# Shaping a nanobody against a putative endonuclease

The binder covers a surface built from β-strands, flanked by two helices and the C-terminal tail. This surface belongs to a putative endonuclease from Flavobacteriales, and the binder is a nanobody that reaches it with three loops, CDR1, CDR2 and CDR3. All structures and binding effects described here are computed, and none is measured.

Target sequence: MFYTYIIFSKTLNKYYTGSCENIENRLNDHLNSRSTYTKAAKDWIIVHFETFDSRALAVKREMEIKKKKSRKYIEYLISQNSYD

Starting nanobody: QVQLQESGGGLVQPGGSLRLSCAASGFTFNEYFMSWVRQAPGEGREWVSYISPSGTIIYYADSVKGRFTIARDNVKNTLYLLMDSLKSDDTAVYYCARAKSYSELQSSLSGFDVWGQGTQVTVSS

Here is the predicted structure of the unmutated complex.
Amino acid sequence: MFYTYIIFSKTLNKYYTGSCENIENRLNDHLNSRSTYTKAAKDWIIVHFETFDSRALAVKREMEIKKKKSRKYIEYLISQNSYD
Amino acid sequence: QVQLQESGGGLVQPGGSLRLSCAASGFTFNEYFMSWVRQAPGEGREWVSYISPSGTIIYYADSVKGRFTIARDNVKNTLYLLMDSLKSDDTAVYYCARAKSYSELQSSLSGFDVWGQGTQVTVSS
């Protein structure tokens, strides 16, 4: 099981998008400041995730989200998954 | 045959407590985020809580924080919801759900691919 995820820091008011195999270990890395981009905060929470059968699919999705370079798009993804 | 079966609902007075259980079968339970979702009479479904595969990541809706506790037993393949300080607003059918995706916003339903049949919780004096 592979994940594409979005985490949010209220302290920084920033989103970060990533992908991983073990989302629990990866979030722990972010919270313990072991990632360059996310080390500025310790209040990261998962606000969105998607699961995939392969690393390639999860990485592809991560790159699609990052390529948008759009906070509005991230907020759309979070909102869209909330409706039936 | 992937299945989720809830139990433990019932009638309780305000301020009371209940423990809900959800038995999982037909899939590798310890690989999935699991969630509780509730639906009050005449309302849409409201996300309550989710818990990560090993149980180290737990989030609650603001409406239940401090009163409800989600837990899982990966040996027995069972998800739990311990509900304390129950209020009339907590009256709902409570569903156990397996997550393939999740968003933090209220009533996130599209990310759940397996649902139980629900268990009724009624809080009335």

Numbering is sequential along each chain, not by an antibody scheme. Each step mutates the reference, the best design so far, and is compared with it. Mutated residues always belong to the binder, and the residues they touch to the target.

## CDR3 at the target's tail, with CDR1 and CDR2

Step 1 makes F33→L/T56→K/S110→N. F33 rests against target Y3, I23 and F49, T56 hydrogen-bonds to E24, and S110 to the backbone of N81. The calculation strongly disfavors the variant, and it is dropped. No reliable binding geometry emerges, so the loss cannot be traced to particular contacts.

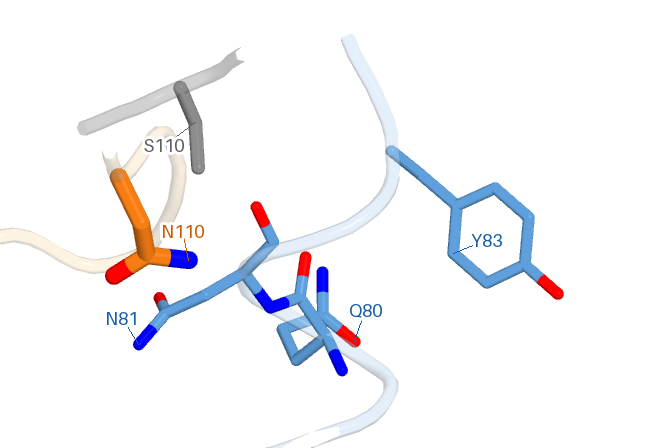
S110→N near target Q80, N81 and Y83, overlaid on the reference pose, with the old side chain gray, the new one orange and the target blue. The close-ups each come from a single predicted structure, whose polar contacts are dashed; a bond that most other predictions lack is treated as absent in the text.

Step 2 tries S108→N, at a serine that only grazes target N81 and S82. By the model, this design is far less likely to bind, and the start remains the reference. The variant cannot be placed with confidence, and so faint an original contact does not explain why.

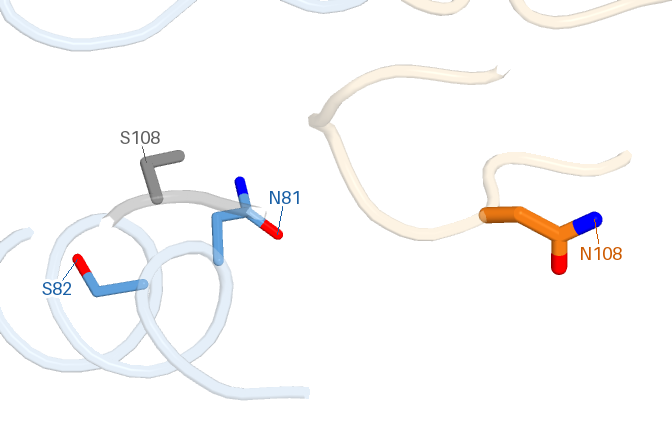
S108→N overlaid on the reference pose, beside target N81 and S82.

Step 3 makes L105→N, replacing a leucine that lies against target I78. The mutation is predicted to improve binding and is kept. Asparagine still touches I78 and also reaches S79. The end of a helix exposes backbone carbonyls, which plausibly suit an amide better than a hydrocarbon.

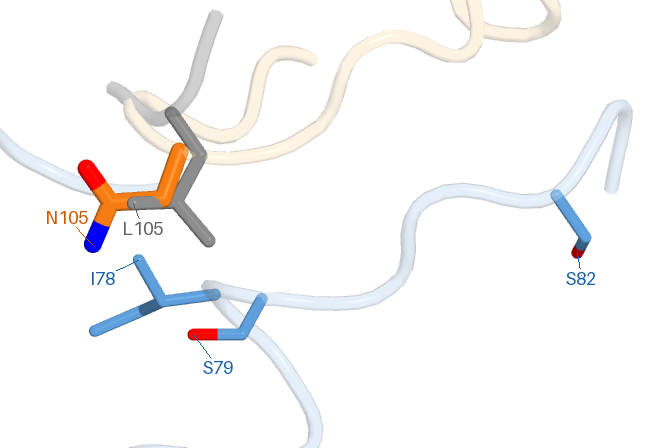
L105→N with target I78, S79 and S82.

Step 4 introduces S107→D where the serine brushes target N81. Binding is predicted to diminish sharply, so serine stays. There is no trustworthy pose to inspect, though one possibility is that a carboxylate sits poorly near a tail ending in the acidic target residue D84.

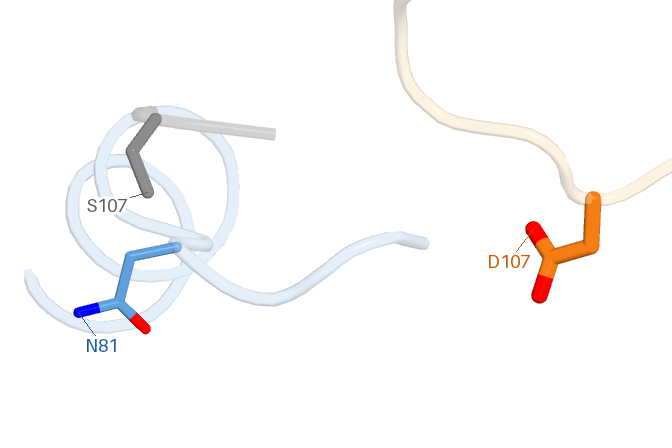
S107→D overlaid on the reference pose, next to target N81.

## The sheet face and the strand edge

Step 5 combines F33→W/K100→V/S108→N. F33 covers target Y3, I23 and F49, K100 bonds through its backbone to T51, and S108 now touches S82 and bonds to its backbone. The calculation favors the combination, which becomes the reference.

W33 keeps the old contacts, extends to target I46 and hydrogen-bonds to Y3, as suits a larger ring with an NH group. V100 preserves the backbone bonds, while N108 only skims the tail. Tryptophan is a plausible contributor, but its effect is not isolated. S108→N, strongly disfavored alone, is tolerated in this setting.

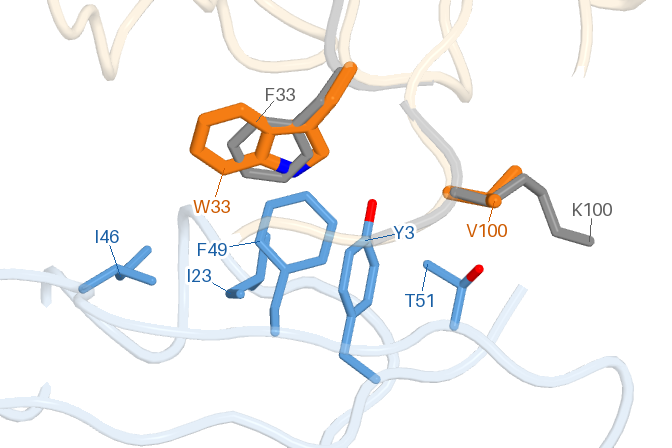
F33→W/K100→V with target Y3, I23, I46, F49 and T51.

Step 6 makes Y102→F/E104→Y/S107→Y. Y102 lies over target I46, V47 and F49, with backbone bonds to H48 and F49. E104 touches V47 and pairs with its backbone, and S107 just reaches Q80. The set is predicted to boost binding and is carried forward.

The backbone pairing survives, while F102 adds side-chain contact with target H48 and Y104 with I45. Y107 leans on N81 and pairs with the backbone of S82, and binder R45 gains a salt bridge to target D84. The gain may come from holding strand and tail together.

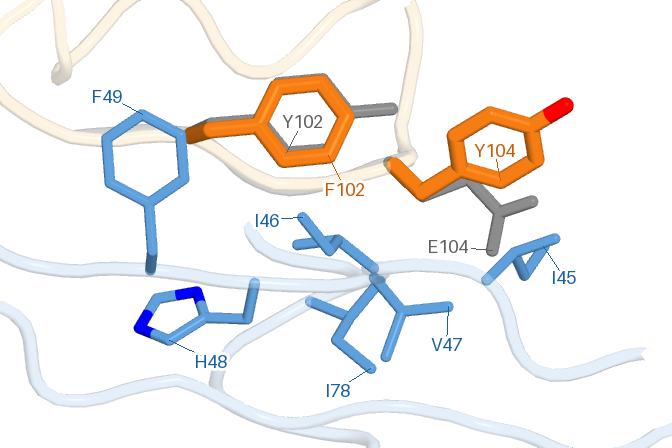
Y102→F/E104→Y along target I45 to F49, with I78.

Step 7 tests W33→F/V100→K/N105→G. W33 spans the patch around target Y3, and V100 pairs with T51. N105 by now touches I78 and S79 and hydrogen-bonds to N81 and the backbones of I78, S79 and Q80. The variant is far inferior by the score and is discarded. F33 loses the Y3 bond and the I46 contact, K100 keeps the backbone bonds, and G105 holds nothing steadily. Two anchors probably weaken at once.

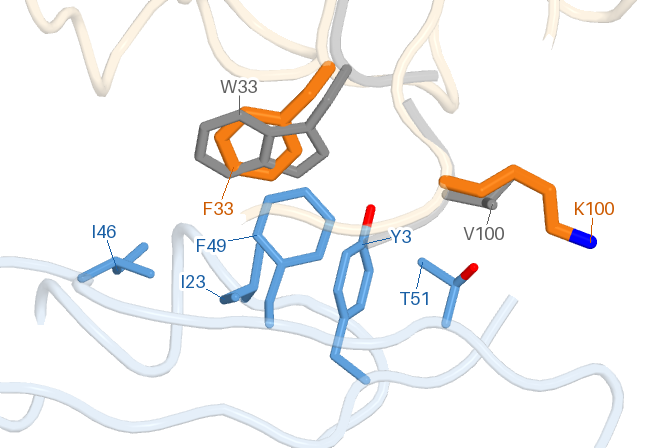
W33→F/V100→K with target Y3, I23, I46, F49 and T51.

## The flanking helices

Step 8 makes E31→D/T56→R/Y107→S. E31 grazes target M1 and Y3, T56 hydrogen-bonds to E24, and Y107 holds N81 and S82. These mutations are predicted to impair binding, and the reference stands. R56 forms a salt bridge with E24 and a hydrogen bond to N25, but S107 nearly lets go of the tail and binder R45 loses its bridge. An attractive new charge pair does not guarantee a net gain.

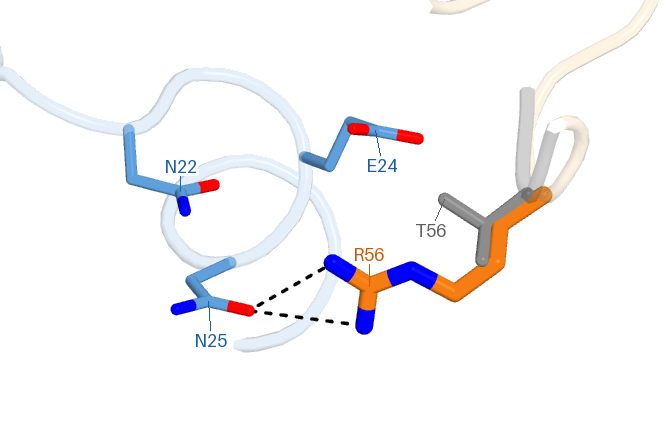
T56→R with target N22, E24 and N25.

Step 9 tries E31→N/S103→T/S110→G. E31 sits at the rim, S103 touches target I78 and bonds to H48 and the L77 backbone, and the backbone of S110 bonds to S82. Predicted binding is about unchanged, so the reference is retained. T103 keeps H48 and I78, while N31 and G110 make only glancing contact. A new backbone pairing between binder L109 and target S82 may offset the small losses.

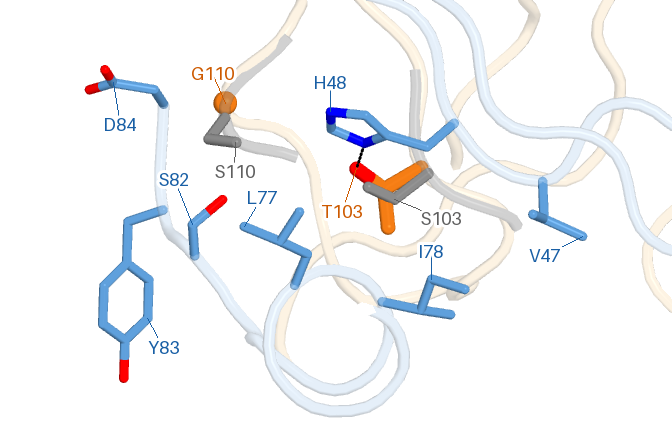
S103→T/S110→G with target V47, H48, L77, I78 and S82 to D84.

Step 10 brings E31→D/N105→H/Y107→G, changing the rim residue near target M1, the amide bonded to I78 through N81, and the ring on N81. The model finds this design less likely to bind, and it is set aside. H105 has only a backbone bond to I78 and contact with S79, and G107 scarcely meets N81. A looser hold on the tail is the likely cost.

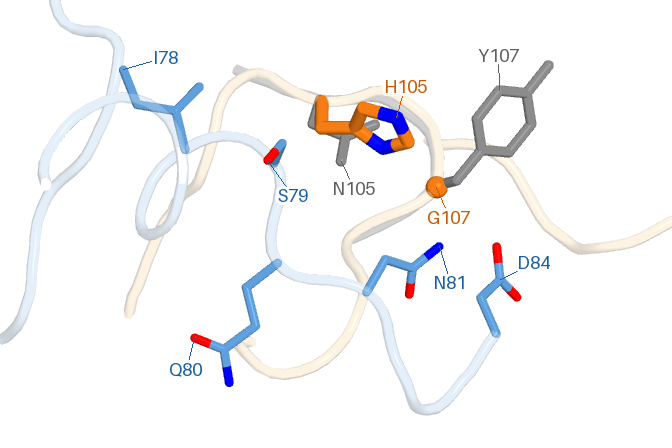
N105→H/Y107→G with target I78 to N81 and D84.

Step 11 makes N105→L alone, replacing the amide that bonds to target I78, S79, Q80 and N81. Predicted binding falls steeply, and asparagine stays. Leucine still lies against I78 and S79, but its only hydrogen bond is from backbone to backbone with I78. Binder R45 and Y107 also lose tail contacts. Together with step 3, this suggests that the helix end needs a polar partner more than hydrophobic cover.

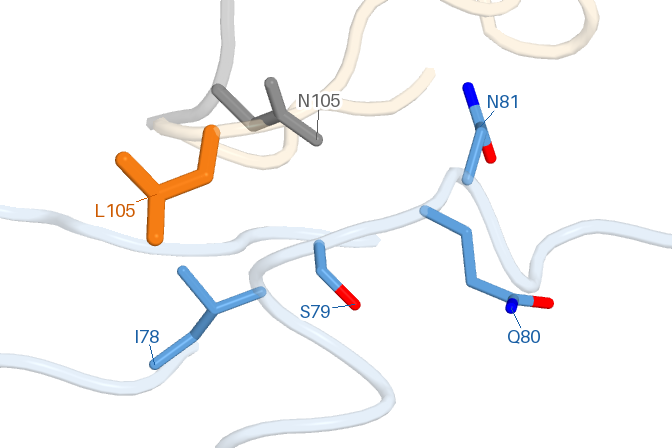
N105→L with target I78, S79, Q80 and N81.

## CDR3 from strand to tail

Step 12 makes F102→L/Y107→H/L109→F. F102 covers target I46 through F49, Y107 holds N81 and S82, and L109 touches S82 and bonds to it through the backbone. The calculation heavily disfavors the set, which is dropped. L102 keeps its backbone bonds, but its side chain reaches only F49. H107 loses the S82 pairing, and F109 finds no lasting contact. Thinner packing on both strand and tail may account for the result.

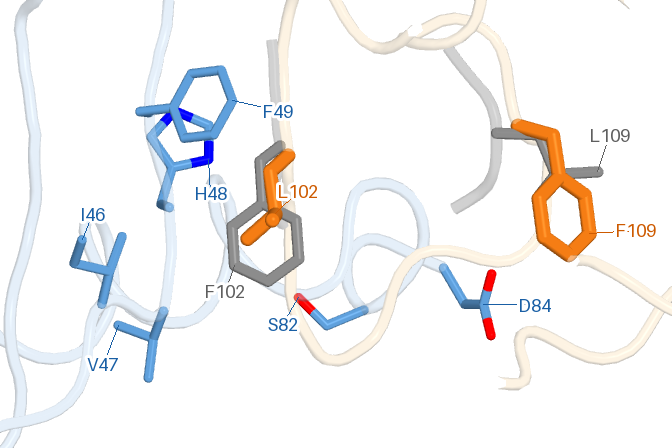
F102→L/L109→F with target I46 to F49, S82 and D84.

Step 13 tests Y104→N, where tyrosine touches target I45 and V47 and pairs with the V47 backbone. The two designs are about level by the score, and Y104 stays. Asparagine gives up I45 but keeps both interactions with V47, so the backbone seems to matter more here than the ring.

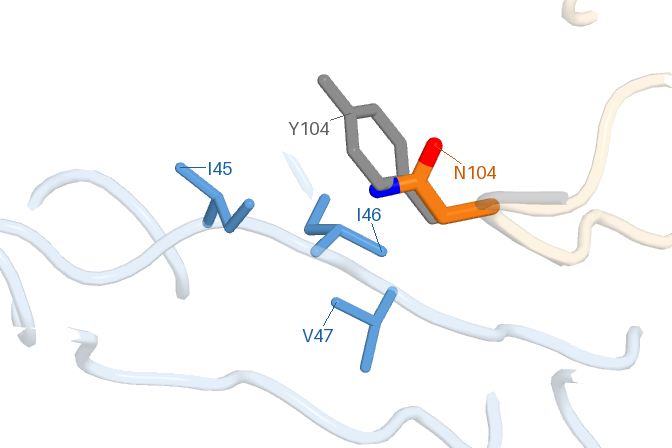
Y104→N with target I45, I46 and V47.

Step 14 combines W33→F/V100→K/N105→H, at the positions facing the target's Y3 patch, T51 and the helix end at I78. A large impairment of binding is predicted, and nothing is kept. F33 again lacks the Y3 bond and I46 contact, K100 pairs as before, and H105 merely touches I78. Although polar, histidine apparently cannot reproduce the geometry of asparagine.

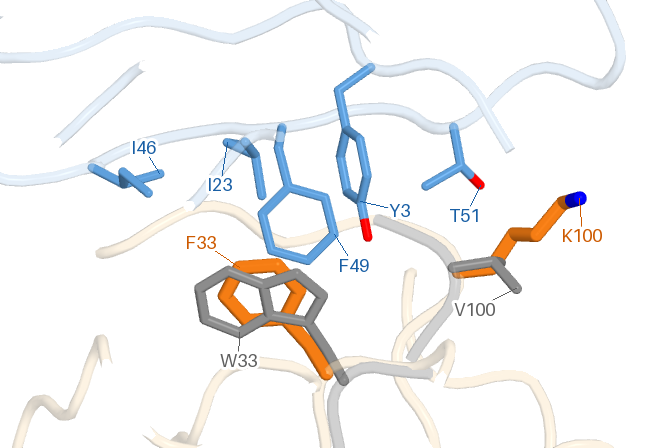
W33→F/V100→K beside target Y3, I23, I46, F49 and T51.

Step 15 makes N105→H/Q106→E. N105 bonds around the target's helix end, whereas Q106 has no stable partner. The pair is inferior by the score, leaving the reference in place. H105 touches I78 and S79 without hydrogen bonds, and E106 remains unengaged. Binder N108 picks up bonds to the L77 and I78 backbones, perhaps compensating in part.

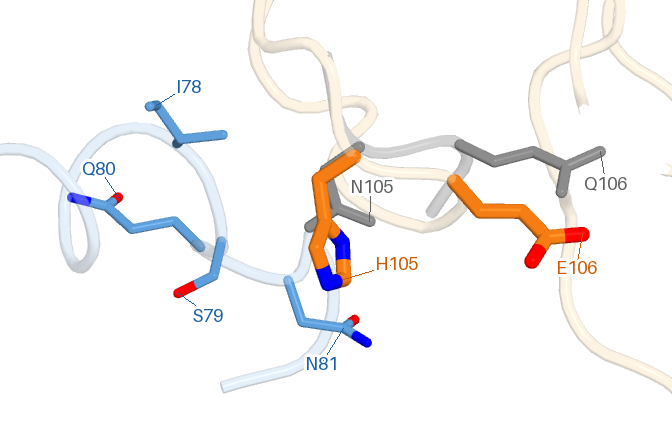
N105→H/Q106→E with target I78, S79, Q80 and N81.

## The rim and the CDR2 flank

Step 16 tries E31→D/F112→L. E31 lightly touches target M1 and Y3, and F112 makes no persistent contact. By the model, the variant is more likely to bind, and it becomes the reference. Neither new residue adds a contact, so direct interactions do not explain the gain. Elsewhere, binder S101 bonds to the backbone of target F49 and N108 to those of L77 and I78, while a few other contacts lapse. CDR3 may be settling differently.

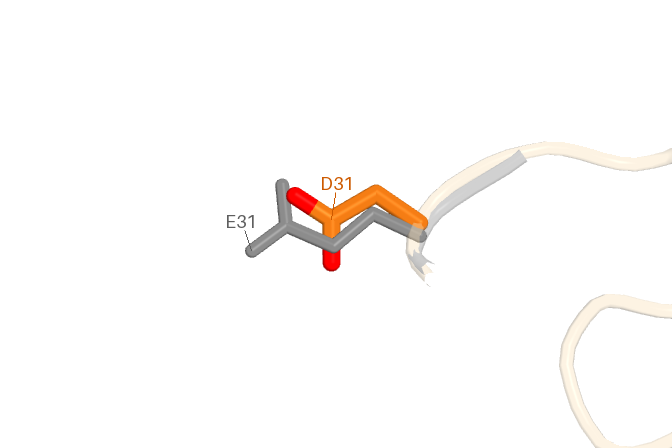
E31→D, with no target residue near enough to be drawn.

Step 17 makes Y59→L/V100→I/S101→G. Y59 lies on target I45 and I46 and bonds to the I46 backbone, V100 pairs with T51, and S101 bonds to the F49 backbone. The calculation disfavors these mutations, and they are not adopted. I100 keeps its bonds, but L59 disengages and G101 only brushes F49 and E50. Losing two bonds to the strand is a reasonable explanation.

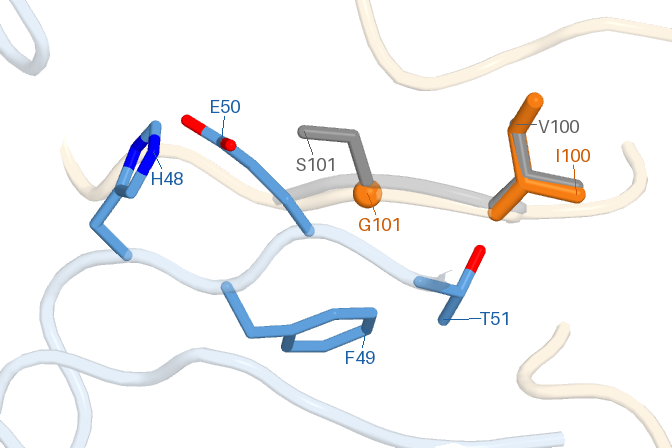
V100→I/S101→G with target H48, F49, E50 and T51.

Step 18 introduces I57→N/Y107→T. I57 rests on target E24 and L27, while Y107 holds N81 and S82. The pair is predicted to diminish binding greatly and is rejected. N57 trades its packing for a hydrogen bond to E24, and T107 has no steady contact. Binder W33 also loses its bond to target Y3, suggesting that the disturbance spreads.

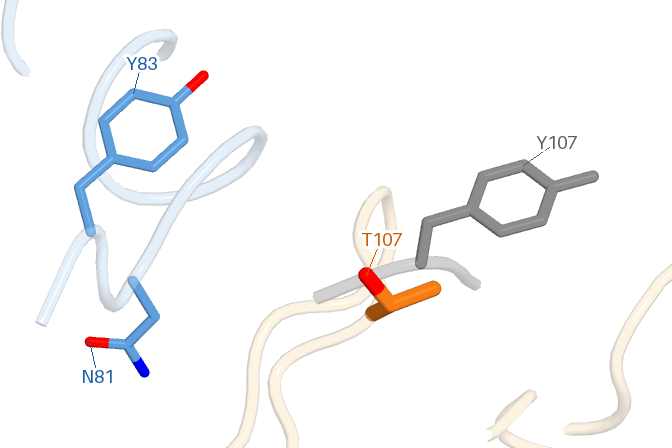
Y107→T with target N81 and Y83.

## The whole interface

The best design is the reference from step 16, which carries E31→D/F33→W/K100→V/Y102→F/E104→Y/L105→N/S107→Y/S108→N/F112→L. It is far superior to the start by the score, and its interface is predicted with confidence.

Final nanobody: QVQLQESGGGLVQPGGSLRLSCAASGFTFNDYWMSWVRQAPGEGREWVSYISPSGTIIYYADSVKGRFTIARDNVKNTLYLLMDSLKSDDTAVYYCARAVSFSYNQYNLSGLDVWGQGTQVTVSS

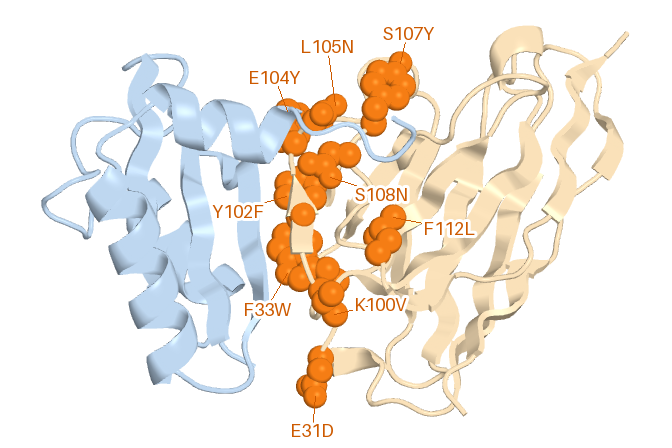
The final complex, with the target pale blue, the binder pale orange and side chains that differ from the start as orange spheres.

The predictions favor a binder whose backbone at 100, 102 and 104 pairs with the target strand from V47 to T51, with some freedom of side chain at 104. The clearest preference is asparagine at 105, bonding to the helix end. Tryptophan at 33 on the sheet, an aromatic ring at 102 over the strand and tyrosine at 107 on the tail also appear in the favored designs, although each arrives with other mutations. In CDR2, those designs keep small hydroxyl residues at 52, 54 and 56 around target E24, with binder I57 and Y59 packed alongside.

The predictions argue against leucine at 105 and, in the one setting tested, aspartate at 107. With less certainty, because the mutations come in groups, they also disfavor glycine or histidine at 105, small residues at 107, a polar residue at 57, and leucine in place of the rings at 33, 59 and 102.